Student: The target is a sulfotransferase family protein from the Terrabacteria group, possibly one domain of it: MPDFLIIGTQKGGTTSLYNYLIQHPQILPASQKEVHFFDLKFHHGIDWYRQQFPPRESNPLMLTGEASPYYLFHPLVPHRVKELFPQVKLIVLLRNPVERAWSHYNHEVRWGFETLSFAEAIAQEPARLAGEVEKMWDDPNYYSYNHQHYTYLSRGMYGNQLKSWMELFPKEQFLIRSSEAFYANPAAILSETLAFLGLPLMEIADYPKYNAGEYATLPEGLQSTLNQYFQPHNQHLLDEFSLNFSWD

The binder is a nanobody, which starts as: QWQLVESGGGLVQAGGSLRLSCTASGFIFSHYRMGWYRQTAGNEREWVAFILTPKYAKYADSVEGRFTISRDNAKNTVYLQMNSLKPEDTAVYYCAADHSPGDHPDDYDYWGQGTPVTVSS

Modelled complex:
């Protein structure tokens, strides 16, 4: 039933893009912004997922979809989506991975999931994640708390995530844009997204940022260290997937 | 495998208080969102409250200000402190748990058997 999925990245502006899209008269919203069927609630079954979408009107031009930004990163989700919705259109916003990690950390602290400092949390990330992906593959019912909450750097390694999806879906089923381009000109990215969905263009009156948090800027020394850490991975990603945006 | 066991229900006069407990086993308690629902005969279950972390909880409008949800991760227990009880609070109260998908009160994976609460006028 979903004609499209906004699959990631977490902290990349996916909530804002979804809230703009559902203002379109030909888009029917899901029951909630993040349905989390393919990552967290897959055991509820496809009938439960169907119930998260309104019944279509008699007009076959009506579309529906949802935005669950953990989908991009979750190791089982590409296969689950391919099996059930092989023709679905996939939308991805990629954010500077340093800025994404800092936003992710502050979110986890604010909600009480994280108690370590940022420096300690990223230092502990390999130990927290060790063995978790293997457990998720070995048991499809295994829930990895650490994979969901404590992957500040790993979620910024977009190349492996996109590679996993594109082994199963042709490139033509993806729209990949930078979060920074979206923040700078949300109307342009909305227009590109509507064209990708095959829908008439639409103007909306306002582009409020959804889920914007207030937090300090990342200390300069740590930002420089992480920029250097991500730089070769970012370059490889942009070259491999023919993307024309930059984060440095 | 997993269990959720409620306790602390009973009979209380209007204006009184009760504290419900729910002890969990068979999963890593601190990794799960915990919730309370209630049900009267012939009606659908009604969401009462949930708690994601010790810092984040939400309440149904009908109980906000009177009920407090809390959790003790060391004891694998979630509590519902119910104050200023009204006859309308009479129901079977159910403990529930699921993965932490966000702050919406929808659909839980695991359910307890329930503990009855009766508030007399």
């Amino acid at each position: 039933m979903p004609d499209f999925l906004i699959i990631g990245t977490q902290k990349g502006g996916t909530t804002s893009l979804y809230n703009y899209l559902i203002q379109h008269p030909q888009i029917l919203p899901a029951s909630q912004k993040e349905v989390h069927f393919f990552d967290l609630k897959f055991h509820h079954g496809i009938d439960w997922y169907r119930q998260q979408f309104p019944p279509r009107e008699s007009n076959p031009l009506m579309l529906t979809g949802e935005a669950s930004p953990y989908y991009l990163f979750h190791p089982l989700v590409p296969h689950r989506v391919k099996e059930l919705f092989p023709q679905v259109k996939l939308i991805v916003l990629l954010r500077n991975p340093v800025e994404r990690a800092w936003s992710h950390y502050n979110h986890e602290v604010r909600w009480g999931f994280e108690t370590l400092s940022f420096a300690e949390a990223i230092a502990q990330e390999p130990a927290r994640l060790a063995g978790e992906v293997e457990k998720m593959w070995d048991d499809p019912n295994y829930y990895s708390y650490n994979h969901q909450h404590y992957t500040y750097l790993s979620r910024g390694m977009y190349g492996n995530q996109l590679k996993s999806w594109m082994e199963l879906f042709p490139k033509e089923q993806f729209l990949i844009r930078s979060s920074e381009a979206f923040y700078a000109n949300p109307a342009a990215i909305l227009s590109e997204t509507l064209a990708f969905l095959g829908l008439p263009l639409m103007e909306i009156a306002d582009y409020p940022k959804y889920n914007a948090g207030e937090y300090a800027t990342l200390p300069e020394g740590l930002q420089s260290t992480l920029n250097q850490y991500f730089q070769p991975h970012n370059q490889h990603l942009l070259d491999e997937f023919s993307l024309n945006f930059s984060w440095d | 495998q997993w269990q959720l066991v409620e306790s602390g229900g009973g009979l209380v006069q209007a204006g009184g208080s009760l504290r419900l407990s729910c002890t969990a086993s068979g999963f890593i308690f601190s990794h799960y969102r915990m919730g309370w629902y209630r049900q009267t005969a012939g009606n659908e279950r009604e969401w009462v409250a949930f708690i994601l972390t010790p810092k984040y909880a939400k309440y149904a409008d009908s109980v906000e200000g009177r009920f407090t949800i809390s959790r003790d991760n060391a004891k694998n227990t979630v509590y519902l402190q119910m104050n200023s009880l009204k006859p309308e609070d009479t129901a079977v109260y159910y403990c529930a748990a699921d993965h932490s998908p966000g702050d919406h009160p929808d659909d839980y994976d695991y359910w307890g058997q329930g503990t009855p609460v009766t508030v007399s006028s």

Where do they meet?

Tutor: The site has an aromatic patch at target W111 and F113, a pair of tyrosines, Y143 and Y145, and a stretch where L40 adjoins the polar K41, H43 and H44. The binder's CDR2 covers the aromatic patch, CDR1 meets target Y145, and CDR3 reaches across the rest. Numbering runs sequentially along each chain, without an antibody scheme. The structures, and every verdict on whether an edit helps, hurts or leaves binding alone, are computed rather than measured.

Student: With the start as the running best, what does S100->R/P101->I do?

Tutor: Predicted affinity decreases. Binder P101 rests against target H36 and L40, while S100 has no stable partner. The variant cannot be placed reliably, so its contacts are unknown. Losing proline may loosen the loop, but either edit could be responsible.

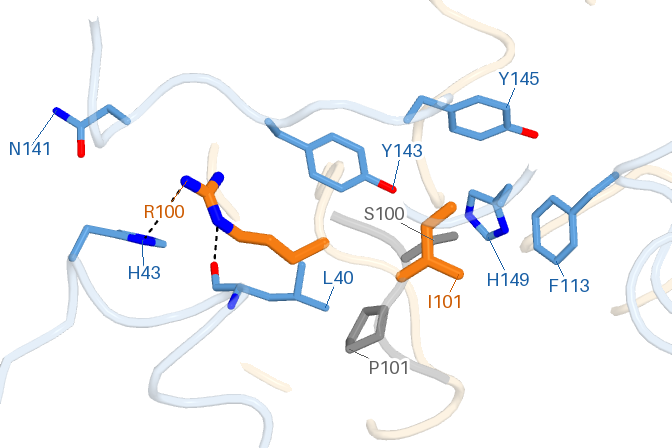
S100->R/P101->I near target L40 and Y143, with old side chains gray, new ones orange and target residues blue. Dashes in these pictures mark polar contacts in a single prediction; the text goes by what most predictions agree on, which may be fewer bonds.

Student: How about K55->Y in CDR2?

Tutor: It comes out far behind in the prediction. Binder K55 lies against target G112. Tyrosine trades a flexible, charged chain for a ring, but without a dependable pose the cause stays unclear.

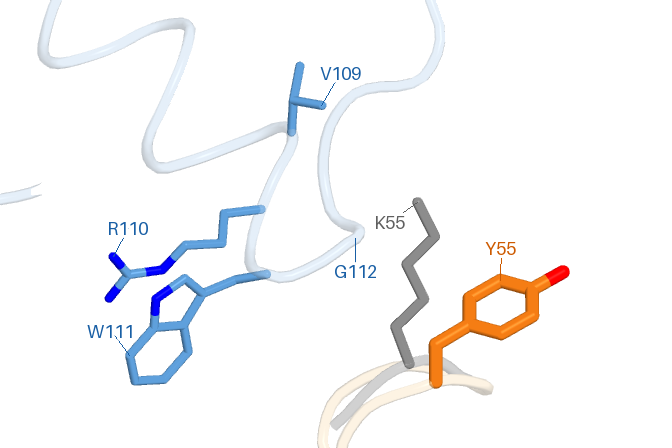
K55->Y, overlaid on the earlier pose, beside target R110, W111 and G112.

Student: And S100->A/Y108->R?

Tutor: This variant is predicted to bind much more weakly. Binder S100 makes no lasting contact and Y108 only grazes target H44, so the old contacts explain little, and the new ones are uncertain. The tyrosine might support the shape of CDR3.

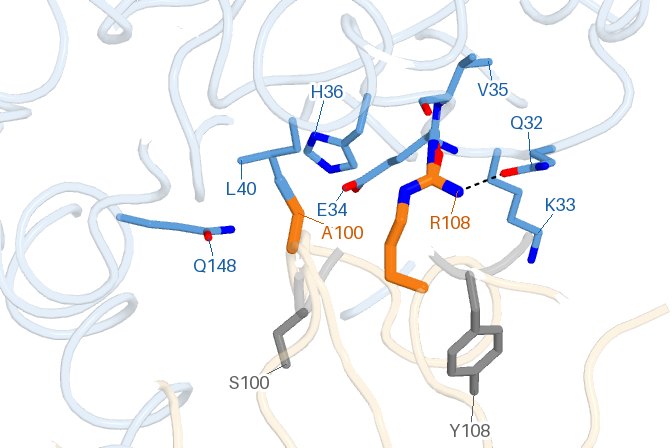
S100->A/Y108->R with target Q32, H36 and L40.

Student: What happens with Y56->L/D109->L?

Tutor: Predicted affinity decreases sharply, and no trustworthy pose emerges. Binder Y56 leans on target W111, and binder D109 hydrogen-bonds to target H43 and H44. Leucine offers neither an aromatic face nor a side-chain acceptor, so both edits plausibly cost something.

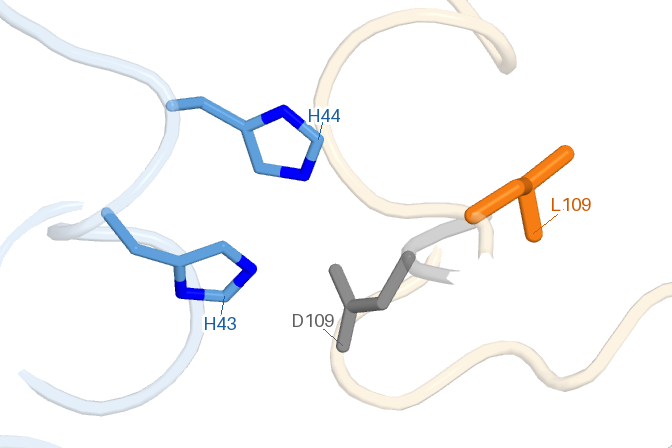
D109->L, superposed on the earlier pose, next to target H43 and H44.

Student: What about H31->F in CDR1?

Tutor: It falls far behind in the prediction. Binder H31 sits against target Y145. Phenylalanine keeps a ring but lacks histidine's nitrogens, so polarity or exact fit may matter, though its placement is too uncertain to tell.

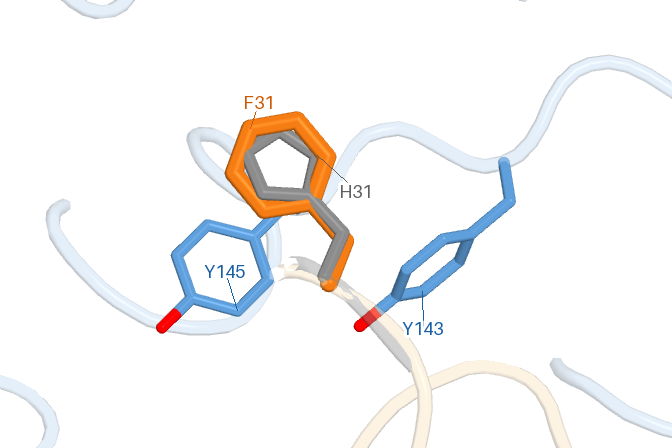
H31->F, laid over the earlier pose, with target Y143 and Y145.

Student: How does L52->N/D109->T fare?

Tutor: Much weaker binding is predicted, with no settled pose. Asparagine puts a polar amide where binder L52 meets target W111, and threonine may be too short to reach target H43 and H44 as aspartate does. The two effects cannot be separated.

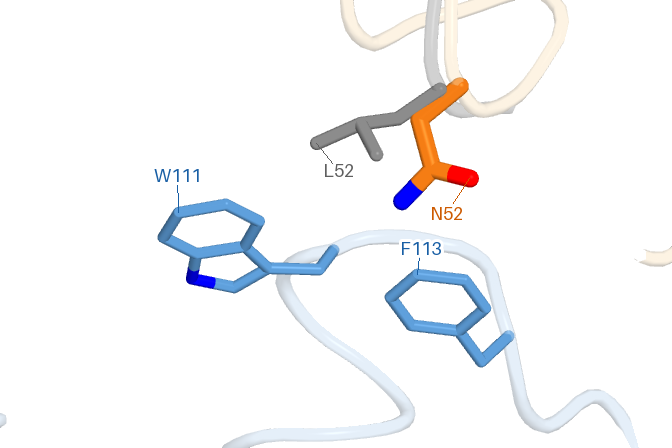
L52->N, overlaid on the earlier pose, near target W111 and F113.

Student: And H99->W?

Tutor: Predicted affinity decreases steeply. Binder H99 nestles against target Y143. Tryptophan's broad, rigid rings may fit poorly there, although no reliable structure supports that inference.

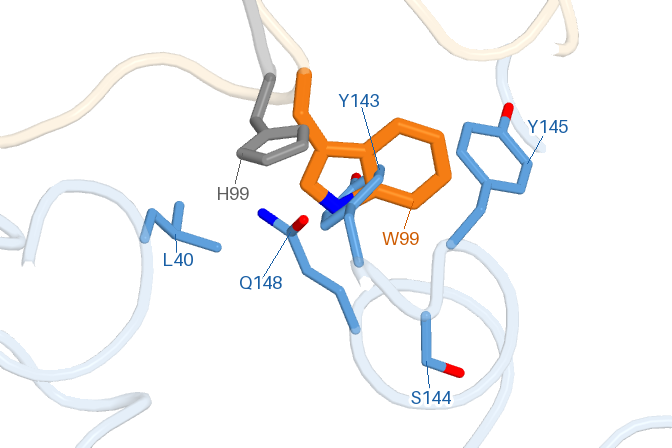
H99->W, superposed on the earlier pose, among target L40, Y143 and Y145.

Student: What does P101->G/H104->S give?

Tutor: It lands far behind in the prediction. Binder P101 contacts target H36 and L40, whereas binder H104 just brushes target Q32. The new contacts are unresolved, but glycine removes both a packing surface and a backbone restraint, making it the likelier cause.

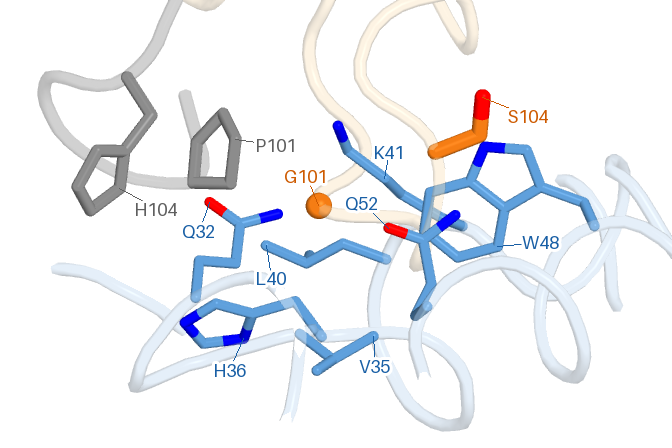
P101->G/H104->S, laid over the earlier pose, with target Q32, H36 and L40.

Student: What about D109->N alone?

Tutor: It is predicted to bind more weakly, and its pose is uncertain. Asparagine is close to aspartate in size but uncharged. That suggests the carboxylate itself matters for the hydrogen bonds to target H43 and H44.

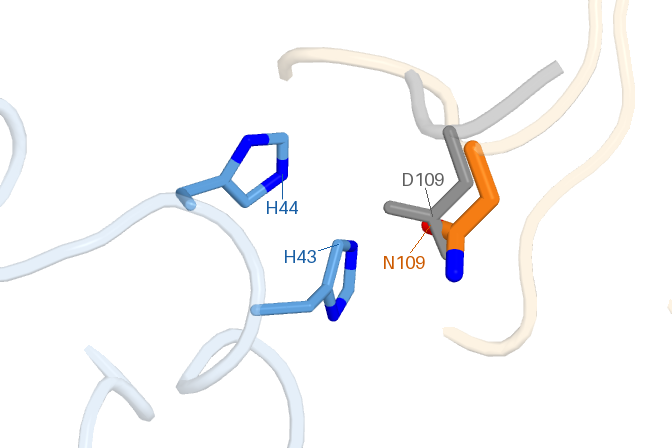
D109->N beside target H43 and H44.

Student: And K55->Y/Y108->F?

Tutor: Predicted affinity is about unchanged, so the start remains the running best. Binder Y55 only skims target G112, and F108 loses the faint contact with target H44. Binder L52 also leaves target W111, and binder D109 loses its bond to target H43. These contacts do not explain why the pair fares so much better than K55->Y alone.

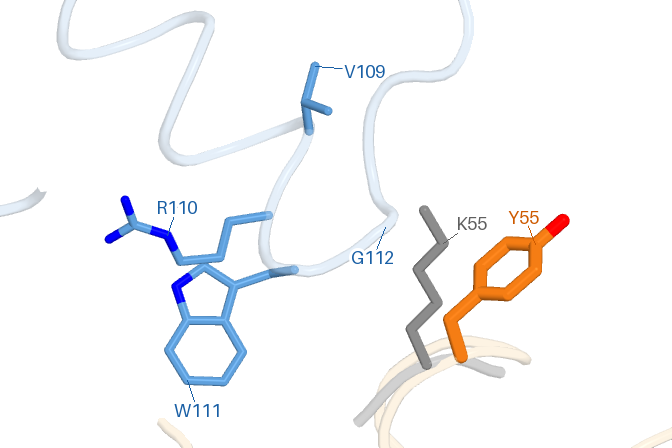
K55->Y with target R110, W111 and G112.

Student: How about H99->R/D107->G?

Tutor: Predicted affinity increases, and this becomes the running best. Binder R99 still lies against target Y143 and adds hydrogen bonds to target H43 and the backbone of target N141. Arginine suits such a spot because its long chain can pack while its tip donates hydrogen bonds. Binder G107 gives up a bond to target W48 but keeps its backbone bond to target K41. Meanwhile, target W111 gains packing from binder T53 and loses it from binder D103. The arginine's bonds are a plausible reason, though neither edit is isolated.

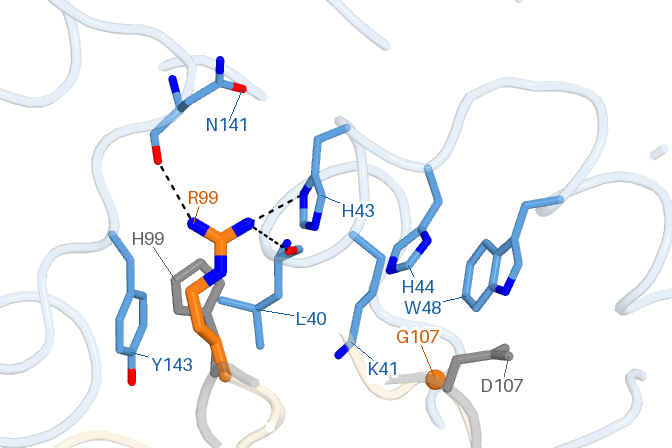
H99->R/D107->G among target K41, H43, W48, N141 and Y143.

Student: On that background, what does S100->A/H104->S do?

Tutor: It comes out level in the prediction and is not kept. Binder A100 packs against target L40 and K41, which serine hardly reaches. In the running best, H104 both hydrogen-bonds to and rests on target Q32, while S104 keeps only the bond. A small gain and a small loss may cancel.

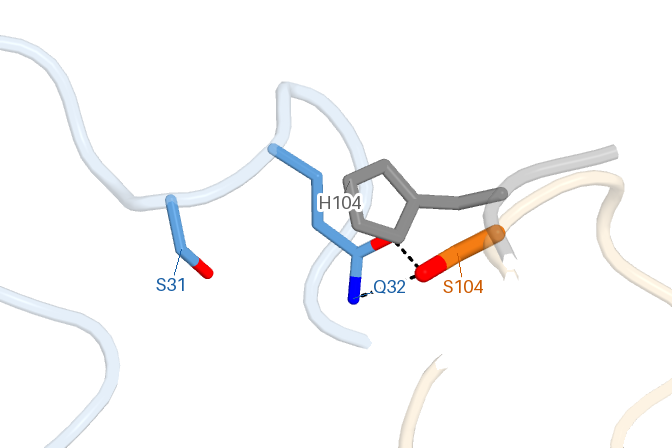
H104->S next to target S31 and Q32.

Student: And G102->T/H104->S?

Tutor: This variant is predicted to bind more tightly, and both edits carry forward. Binder G102 has no stable contact, but threonine reaches target H36, L40 and K41. Binder S104 again keeps just the bond to target Q32, and binder P101 loses contact with target Q148. Since H104->S also appears in the preceding tie, threonine is the likelier contributor, perhaps by filling empty space and stiffening the loop.

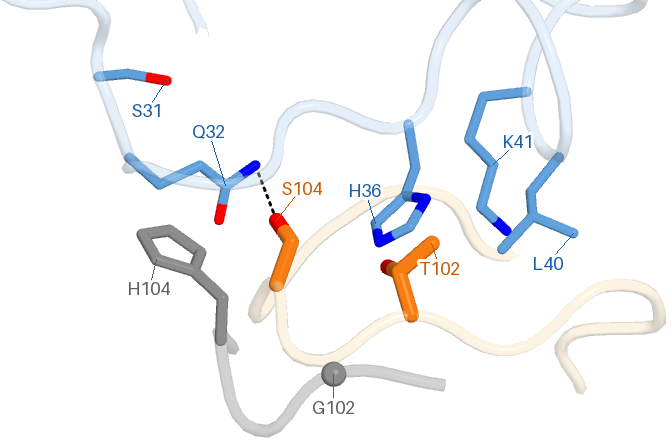
G102->T/H104->S with target Q32, H36, L40 and K41.

Student: What happens with R33->K?

Tutor: It comes out ahead in the prediction and becomes the running best. Binder R33 holds a positive charge close to target K41, which is also positive. Lysine keeps the charge but makes no steady contact with the target, so the benefit probably comes from relieving repulsion.

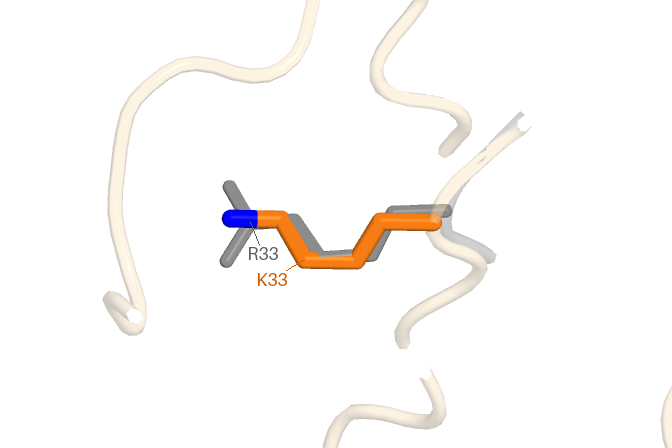
R33->K, with no target residue near enough to be drawn.

Student: How does T53->M/S100->E compare?

Tutor: Predicted affinity decreases greatly, leaving no credible pose. Binder T53 hydrogen-bonds to the backbone of target W111 and fits against target G112 and F113. In the running best, binder S100 is now well engaged too, packing against target L40 and Y143 and bonding to target K41 and the L40 backbone. Both edits replace a small hydroxyl side chain with a longer one, so either could disrupt a close polar fit.

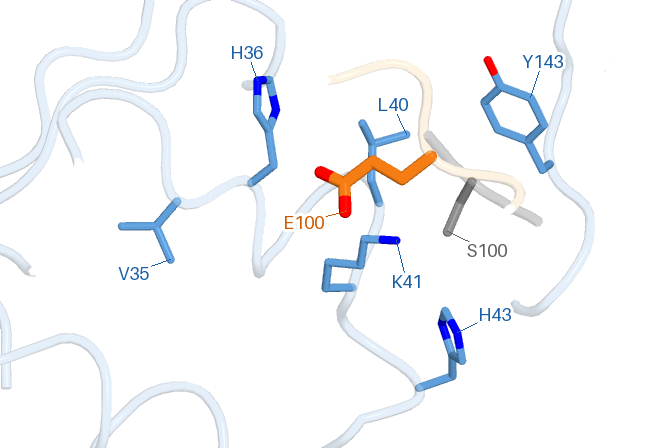
S100->E, overlaid on the earlier pose, near target L40, K41 and Y143.

Student: What about S100->Y by itself?

Tutor: It is predicted to bind far more weakly. Binder Y100 still packs against target L40 and Y143, but serine's hydrogen bonds to target L40 and K41 all vanish. Tyrosine's hydroxyl lies much farther from the backbone, and packing apparently cannot make up the loss.

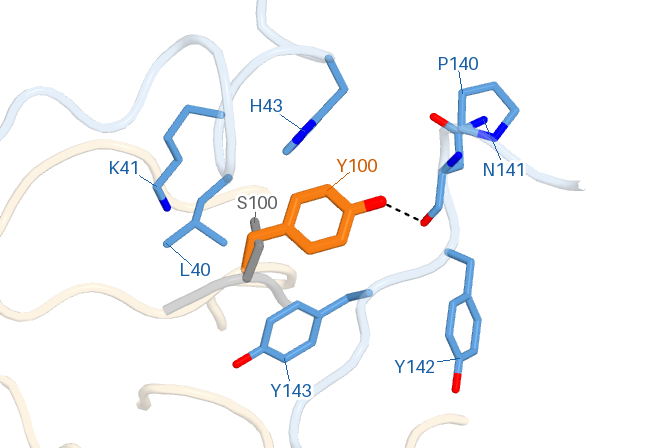
S100->Y among target L40, K41 and Y143.

Student: And G107->Y/Y108->L?

Tutor: It ends up far behind in the prediction. Binder Y107 keeps the backbone bond to target K41 and adds packing against target H44, while binder L108 loses its light touch there. Binder R99 and P101 gain contacts with target Y143 and Q148, respectively. However, binder S100 loses its hold on target L40 and its backbone bond to target K41. Disturbing that part of the loop seems to outweigh the added packing.

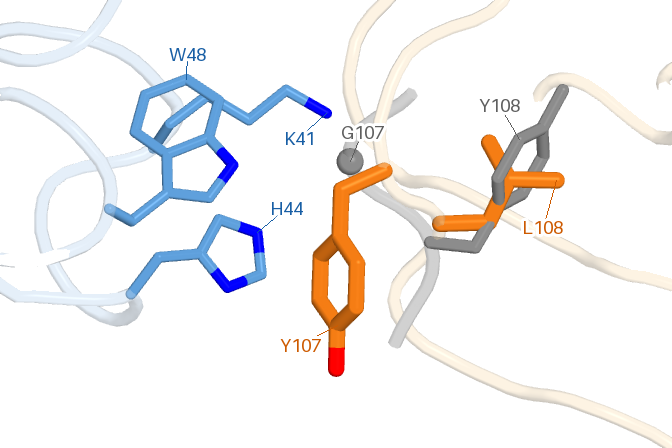
G107->Y/Y108->L beside target K41, H44 and W48.

Student: Which design is best overall?

Tutor: The one carrying R33->K/H99->R/G102->T/H104->S/D107->G, which is predicted to bind far more tightly than the start and has a confidently modelled interface. Its sequence is: QWQLVESGGGLVQAGGSLRLSCTASGFIFSHYKMGWYRQTAGNEREWVAFILTPKYAKYADSVEGRFTISRDNAKNTVYLQMNSLKPEDTAVYYCAADRSPTDSPDGYDYWGQGTPVTVSS

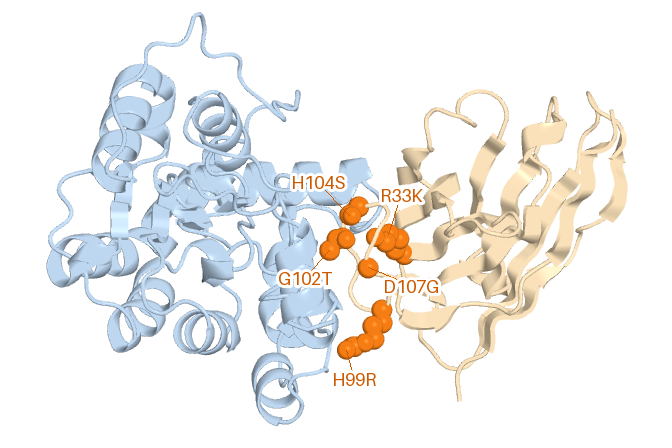
The whole final complex, with the target pale blue, the binder pale orange and side chains that differ from the start as orange spheres.

Student: So what does this target want from a binder?

Tutor: The predictions favor a CDR3 rich in well-placed hydrogen bonds. That means a long donor at binder 99 for target H43 and N141, a small serine at 100 for target L40 and K41, and a carboxylate at 109 for target H43 and H44. Proline at binder 101 and threonine at 102 supply compact packing, while serine suffices at 104 and glycine at 107. In the best design, binder D98 also forms a salt bridge with target K41.

Elsewhere, they favor keeping binder H31 against target Y145, and the hydrophobic L52, small polar T53 and aromatic Y56 of the binder around target W111, though those CDR2 positions change only in paired edits. They disfavor arginine at binder 33 near target K41, phenylalanine at 31, tyrosine alone at 55, tryptophan at 99, large side chains at 100, and removing the charge at 109.